The target was DUF2283 domain-containing protein.

Target sequence: MKVIYDSETDTLTVVFTDTPVAESDEDKPGVILDYDAAGNLVSLEILDASRRVGLPHGIEYQVIPSGVSL

Starting minibinder sequence: GKKGGRRLSRRTLRIMEEKVLYRAKKRLEKRGIEEIVEEVYEEAEERFDEFAEEGYETVNEAEERLEEMIEEIIEELLS

A model of the two together, with the target as the first chain:
């Protein structure tokens, strides 16, 4: 998974896989979801990202262990 | 037609155009020539139907053509 912020265009992109994009959808303005031909999510892109998501100086990535059961 | 697999929908092509136009706008603003942005958007809108009628199977194909079209528009407006 890649998280890419392009400061020249103020665009945040998250790439989940390298498969070709076959279809896109924009349910909310400036938030674009990209799907492959099988309907799997390939990437998302946020335009005007500094205003839409208030980009902080960093990214926090957290994995919840699969062994946590209750 | 039934030309080779699935063609990108018109909705997807509109989204691709929005993305390419947005990036172009940001680059023009950074270059200090944002005064042509409105005209770039207007020209792109006027050319959208012709662009979309070509038909595209992948986002990469559509974005390449859109980048080309937008650069042509910018060049015409700056010349």
């Amino acid at each position: 998974m890649k998280v890419i912020y392009d400061s020249e265009t103020d665009t945040l992109t998250v790439v989940f896989t390298d498969t070709p994009v076959a279809e896109s959808d924009e349910d909310k303005p400036g938030v674009i979801l990209d799907y492959d031909a099988a309907g799997n999510l390939v990437s998302l892109e946020i335009l005007d990202a500094s205003r839409r998501v208030g980009l902080p100086h960093g990214i926090e990535y957290q994995v919840i262990p699969s062994g946590v059961s209750l | 037609g039934k030309k080779g697999g699935r063609r990108l929908s018109r909705r997807t092509l509109r989204i691709m155009e929005e993305k390419v136009l947005y990036r172009a706008k940001k680059r023009l603003e950074k270059r200090g020539i944002e005064e042509i942005v409105e005209e770039v958007y207007e020209e792109a809108e006027e050319r959208f139907d012709e662009f979309a009628e070509e038909g595209y199977e992948t986002v990469n194909e559509a974005e390449e053509r859109l980048e080309e079209m937008i650069e042509e528009i910018i060049e015409e407006l700056l010349s």

All structures and effects on binding described here were computed rather than measured, and may be mistaken.

The first variant carried alanine in place of Lys3, a binder loop residue that had no lasting contact with the target. By the model, it was about as likely to bind as the starting design, which remained the current lead. Alanine made no lasting contact either, and the binder's Thr12 stopped resting against target Ser24 at no evident cost.

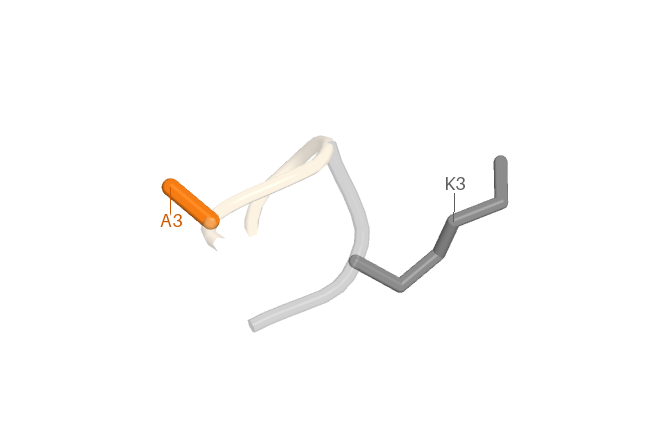
Alanine (orange) in place of Lys3 (gray), with the old binder laid onto the new pose and no target residue (blue in the close-ups) near enough to be drawn. Here and below, any dashes link polar atoms that lie close in one sampled model; the text follows the consensus of the predictions, so the two can differ.

In the same loop, aspartate was put in place of Arg6, which only grazed target Ala37. The score was essentially unchanged, and the edit was not kept. Asp6 had no regular partner, and the packing of binder Thr12 on target Ser24 again disappeared. A positive charge at position 6 therefore seemed dispensable.

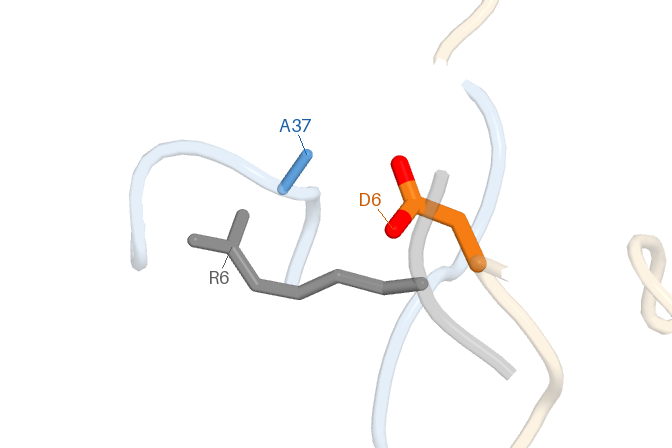
Aspartate in place of Arg6, with target Ala37.

Phenylalanine was tried in place of Ile15, which sat in the binder's first helix against target Ser24, Asp25, Glu26 and Ile32. This variant was inferior to the current lead by the score. The ring kept three of those partners but lost Ile32. Binder Ser9 gained a hydrogen bond to target Glu23, but binder Leu8 left target Ala22, binder Lys19 lost its salt bridge to target Glu45, and binder Tyr22 lost its hydrogen bond to the backbone of target Thr9. The bulky ring had probably shifted the seating of the helix.

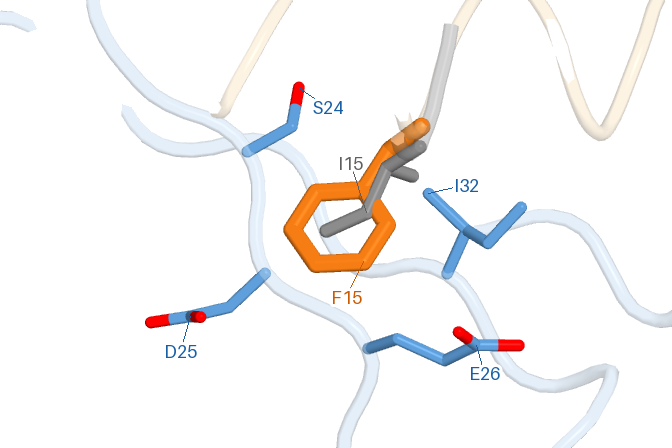
Phenylalanine in place of Ile15, with target Ser24, Asp25, Glu26 and Ile32.

The next edit put tyrosine in place of Thr58, a loop residue just before the binder's third helix that brushed target Val21. The model rated this variant more likely to bind, and it became the current lead. Tyr58 lay against target Pro20 and Ala22. Its broad ring presumably covered nonpolar surface that the short threonine could not reach.

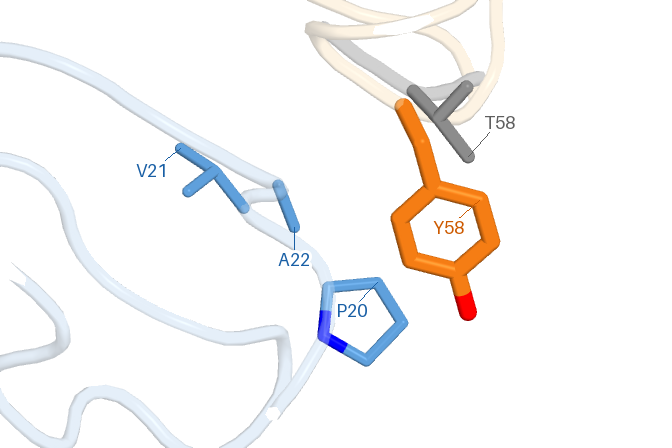
Tyrosine in place of Thr58, with target Pro20, Val21 and Ala22.

With Tyr58 retained, isoleucine was put in place of Arg6, which now made glancing contact with target Ala22. By the score, the result was inferior to the current lead. Ile6 formed no persistent contact with the target. Since aspartate had earlier been tolerated here without any such contact, the contacts did not explain the decline.

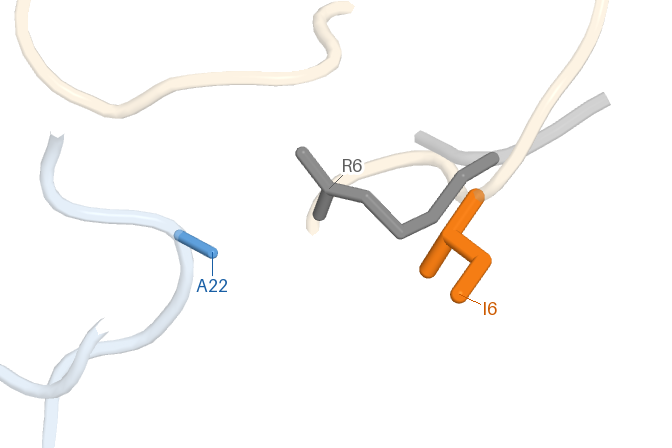
Isoleucine in place of Arg6, with target Ala22.

Another variant had arginine in place of Thr12, a first-helix residue that rested on target Glu23 and Ser24 and hydrogen-bonded to the Ser24 backbone. It was far less likely to bind, by the model, and was set aside. No reliable bound arrangement emerged. Although the neighbouring target surface was acidic, arginine may have been too long for a position so close to the target backbone.

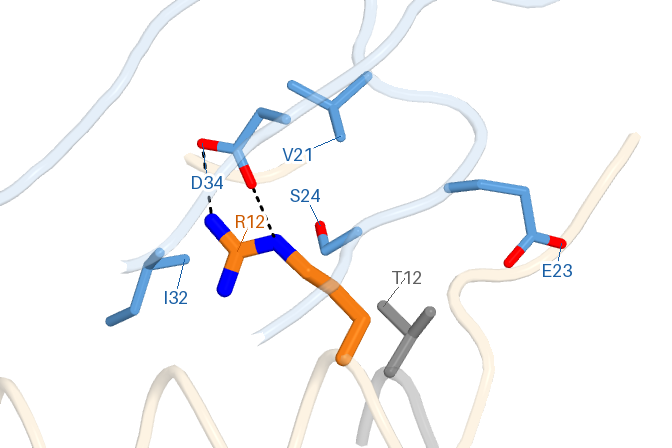
Arginine in place of Thr12, with target Val21, Glu23, Ser24, Ile32 and Asp34.

Further along that helix, valine was put in place of Tyr22, which hydrogen-bonded to the backbone of target Thr9, Asp10 and Asp48 and leaned on target Leu47. The variant scored as far inferior to the current lead. The model could not place it on the target with confidence. Valine lacks both the reach and the hydroxyl of tyrosine, so it probably could replace neither the packing nor the hydrogen bonds.

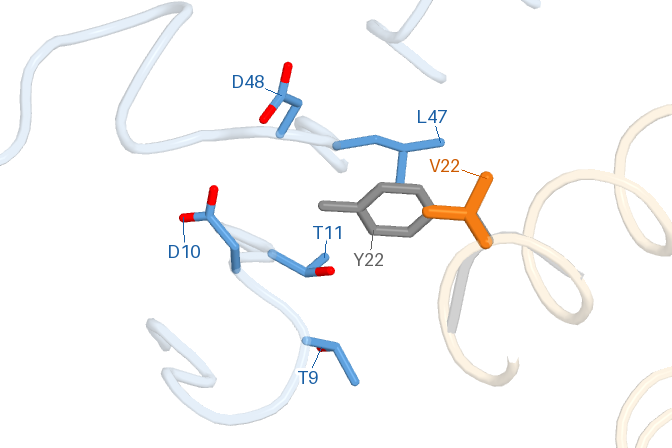
Valine in place of Tyr22, laid onto the earlier design's pose, with target Thr9, Asp10, Thr11, Leu47 and Asp48.

Threonine was then tried in place of Val20, a first-helix residue with no sustained target contact. The model found binding about equally likely, and the current lead stood. Thr20 also stayed out of the interface, which plausibly explained why a more polar side chain of similar shape mattered so little.

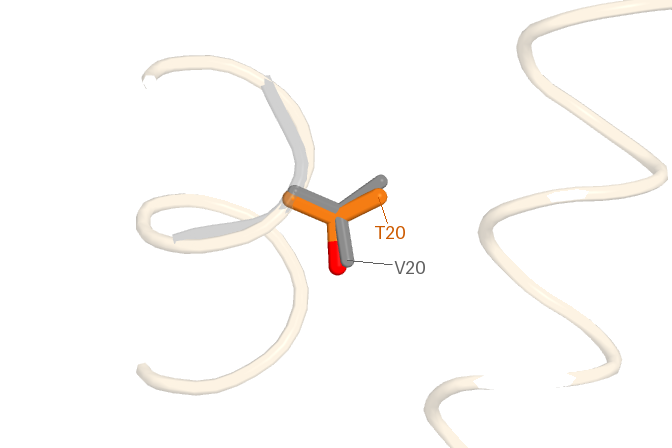
Threonine in place of Val20, with no target residue close enough to be drawn.

The following variant had threonine in place of Ile15, the binder residue lying across target Ser24, Asp25, Glu26 and Ile32. It was less likely to bind than the current lead, by the model. Thr15 no longer touched Glu26, and a salt bridge between binder Arg27 and target Glu8 was also lost. Threonine branches like isoleucine but is smaller and more polar, and it probably filled this patch less well.

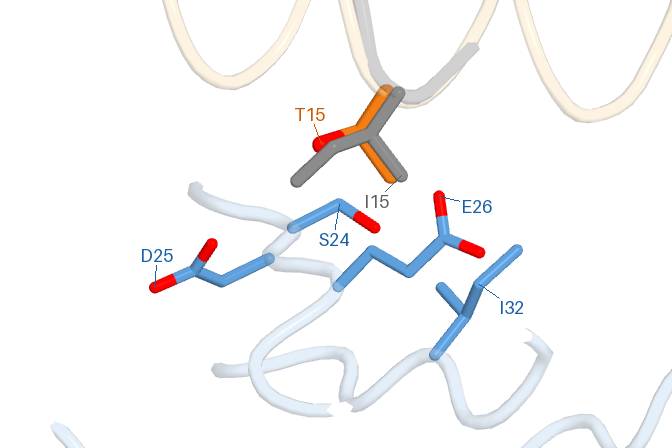
Threonine in place of Ile15, with target Ser24, Asp25, Glu26 and Ile32.

One helical turn away, histidine was put in place of Lys19, which lay along target Ile32 and Glu45 and formed a salt bridge with the latter. By the score, this variant was far inferior. Its position on the target was too uncertain for contacts to be assigned. Shorter and mostly uncharged at neutral pH, histidine was unlikely to reproduce lysine's combination of a hydrocarbon stem for packing and a charged tip for Glu45.

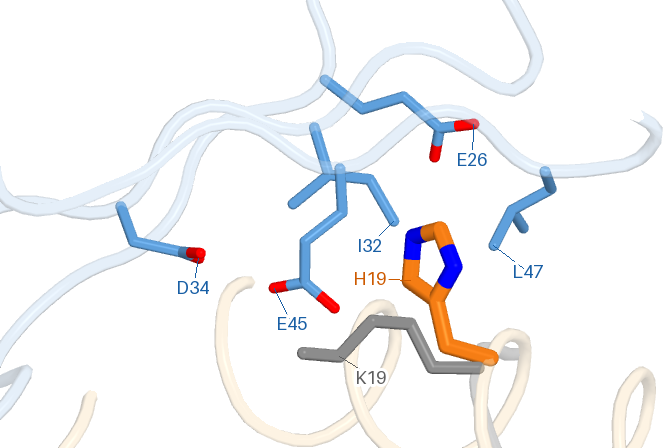
Histidine in place of Lys19, laid onto the earlier design's pose, with target Glu26, Ile32, Asp34, Glu45 and Leu47.

Leucine was tested in place of Tyr22, the binder residue that touched target Leu47 and hydrogen-bonded to the target backbone at Thr9, Asp10 and Asp48. The model judged the variant less likely to bind than the current lead. Leu22 still met Leu47, but the hydrogen bonds were gone. Binder Glu18 gained contact with Leu47 and binder Lys30 formed a salt bridge with target Glu8, while binder Arg27 lost its hold on target Glu8 and Thr9. The milder decline than with valine suggested that nonpolar reach preserved part of tyrosine's role, with the ring and hydroxyl supplying the rest.

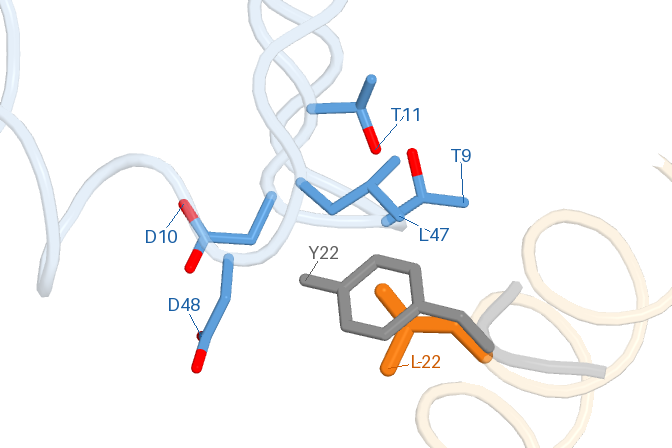
Leucine in place of Tyr22, with target Thr9, Asp10, Thr11, Leu47 and Asp48.

A further edit put proline in place of Arg27, a first-helix residue that contacted target Glu8 and Thr9 and paired its charge with Glu8. Binding became far less likely, by the model. No dependable complex was predicted. Proline lacks the backbone amide hydrogen that a helix uses, so it may have distorted the main binding helix as well as removing the salt bridge.

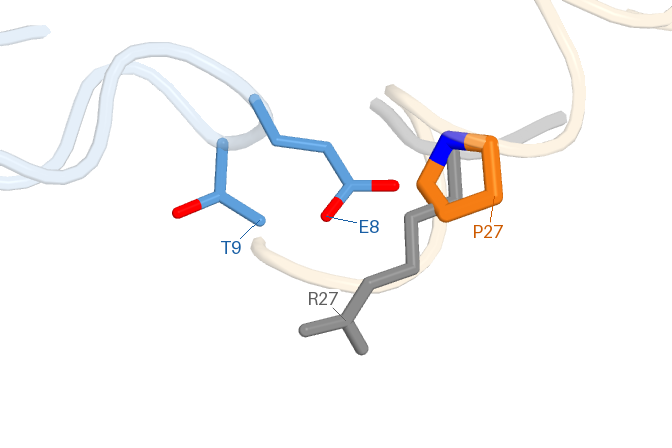
Proline in place of Arg27, laid onto the earlier design's pose, with target Glu8 and Thr9.

Leucine was next put in place of Ile15, changing the branching of the side chain that met target Ser24, Asp25, Glu26 and Ile32. The variant proved inferior by the score and was not kept. Leu15 retained the first three partners but missed Ile32. Together with phenylalanine and threonine, this suggested that the site favored isoleucine's particular shape, beyond hydrophobicity alone.

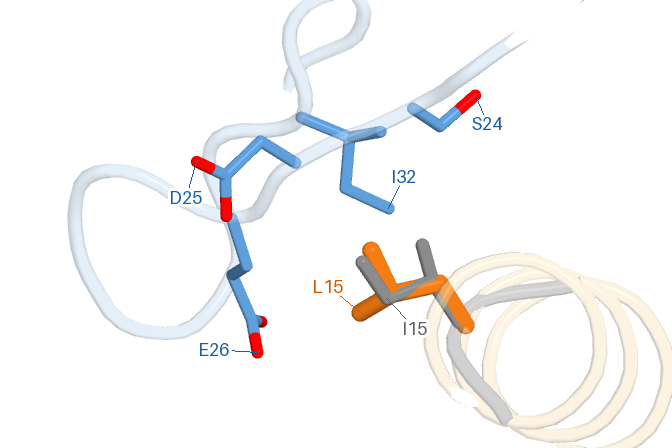
Leucine in place of Ile15, with target Ser24, Asp25, Glu26 and Ile32.

Serine was tried in place of Arg23, which extended from the first helix to touch target Thr9 and form a salt bridge with target Glu45. Relative to the current lead, it was far inferior by the score. The model gave no trustworthy placement for the binder. A short, neutral side chain probably could neither reach Thr9 nor complement the acidic surface nearby.

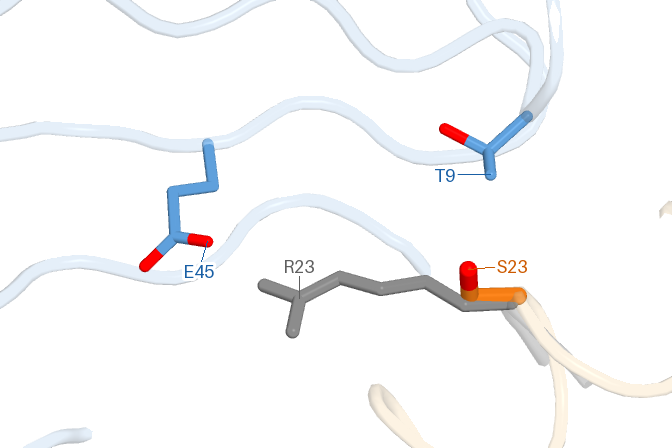
Serine in place of Arg23, laid onto the earlier design's pose, with target Thr9 and Glu45.

Isoleucine was put in place of Thr12, the binder residue that touched target Glu23 and Ser24 and hydrogen-bonded to the latter's backbone. The variant was comparable by the score, so the current lead kept threonine. Ile12 contacted only Glu23. The hydrogen bond thus appeared replaceable, and the contrast with arginine pointed to a compact, branched shape as the more important property.

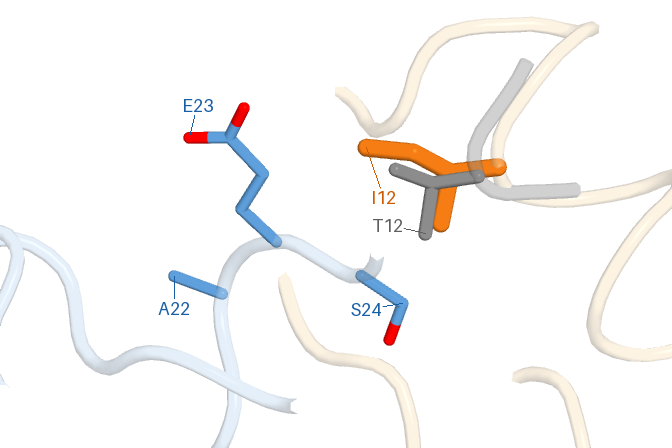
Isoleucine in place of Thr12, with target Ala22, Glu23 and Ser24.

Another edit put lysine in place of Arg23, the binder residue that rested on target Thr9 and paired with target Glu45. By the model, this variant was more likely to bind, and it became the current lead. Lys23 kept the Thr9 contact without the salt bridge, while binder Tyr22 gained packing against target Thr9 and Asp48. Loss of that bridge alone was therefore unlikely to explain the serine result. A long, positive side chain seemed to be what mattered, and the slimmer lysine may have let Tyr22 settle closer.

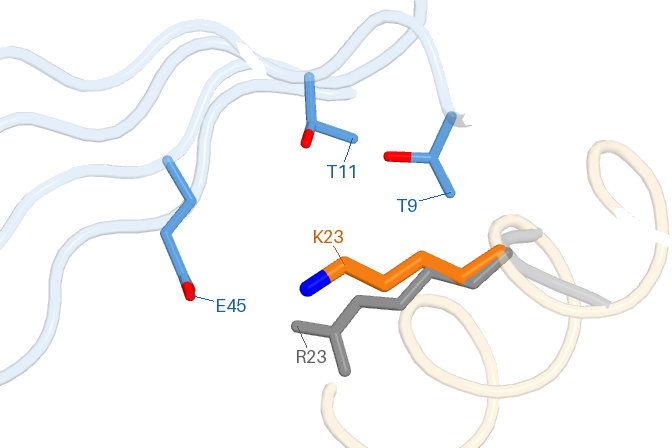
Lysine in place of Arg23, with target Thr9, Thr11 and Glu45.

In the binder carrying Tyr58 and Lys23, glycine was put in place of Glu18, whose negative charge on the first helix lay close to that of target Glu26. The variant was superior by the score and was adopted as the current lead. Gly18 had no stable target contact, and binder Tyr22 lost its packing on target Thr9. Relief of charge repulsion was the likely benefit, apparently outweighing glycine's tendency to destabilize helices.

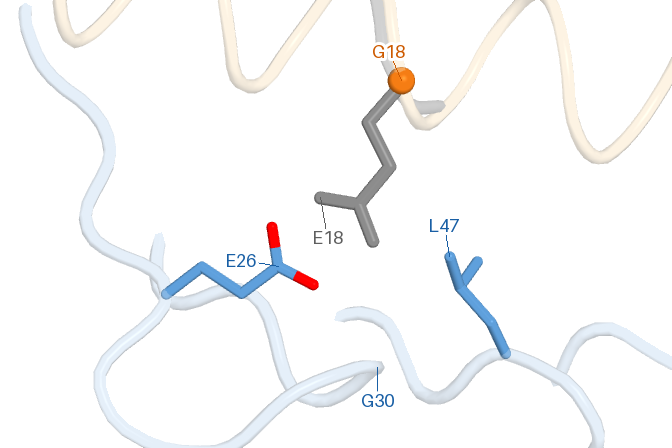
Glycine in place of Glu18, with target Glu26, Gly30 and Leu47.

The best design overall combined tyrosine in place of Thr58, lysine in place of Arg23 and glycine in place of Glu18. By the model, it was far more likely to bind than the starting design, and its interface was predicted with confidence.

Final sequence: GKKGGRRLSRRTLRIMEGKVLYKAKKRLEKRGIEEIVEEVYEEAEERFDEFAEEGYEYVNEAEERLEEMIEEIIEELLS

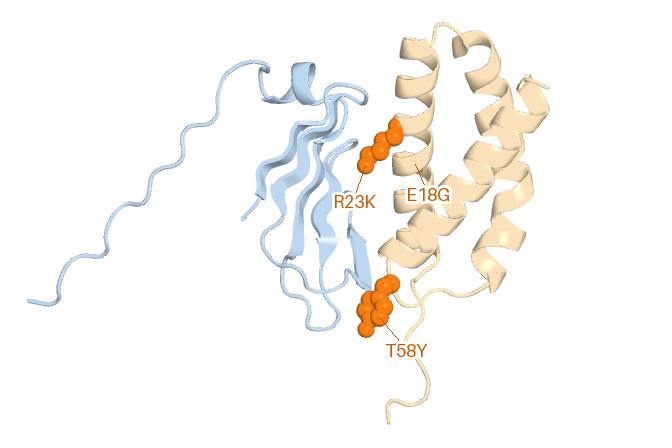
The final complex, with the target in pale blue, the binder in pale orange and the side chains that differed from the start as orange spheres.

Taken together, the predictions favored a binder whose first helix met this acidic target with close-fitting side chains and positive charge. They preferred a compact residue at position 12, isoleucine at 15 against target Ser24 to Glu26 and Ile32, lysine at 19 for target Glu45, and tyrosine at 22 for the target backbone and Leu47. Position 23 favored a long basic residue, with lysine, which touched target Thr9 and Thr11 in the final design, ahead of arginine. Binder Arg27 extended the interface to target Glu8 and Thr9, and an aromatic ring at 58 added packing on target Pro20 and Ala22. The predictions disfavored arginine at 12, reshaping Ile15, much shorter side chains at 19, 22 or 23, proline within the binding helix, and a negative charge at 18 beside target Glu26.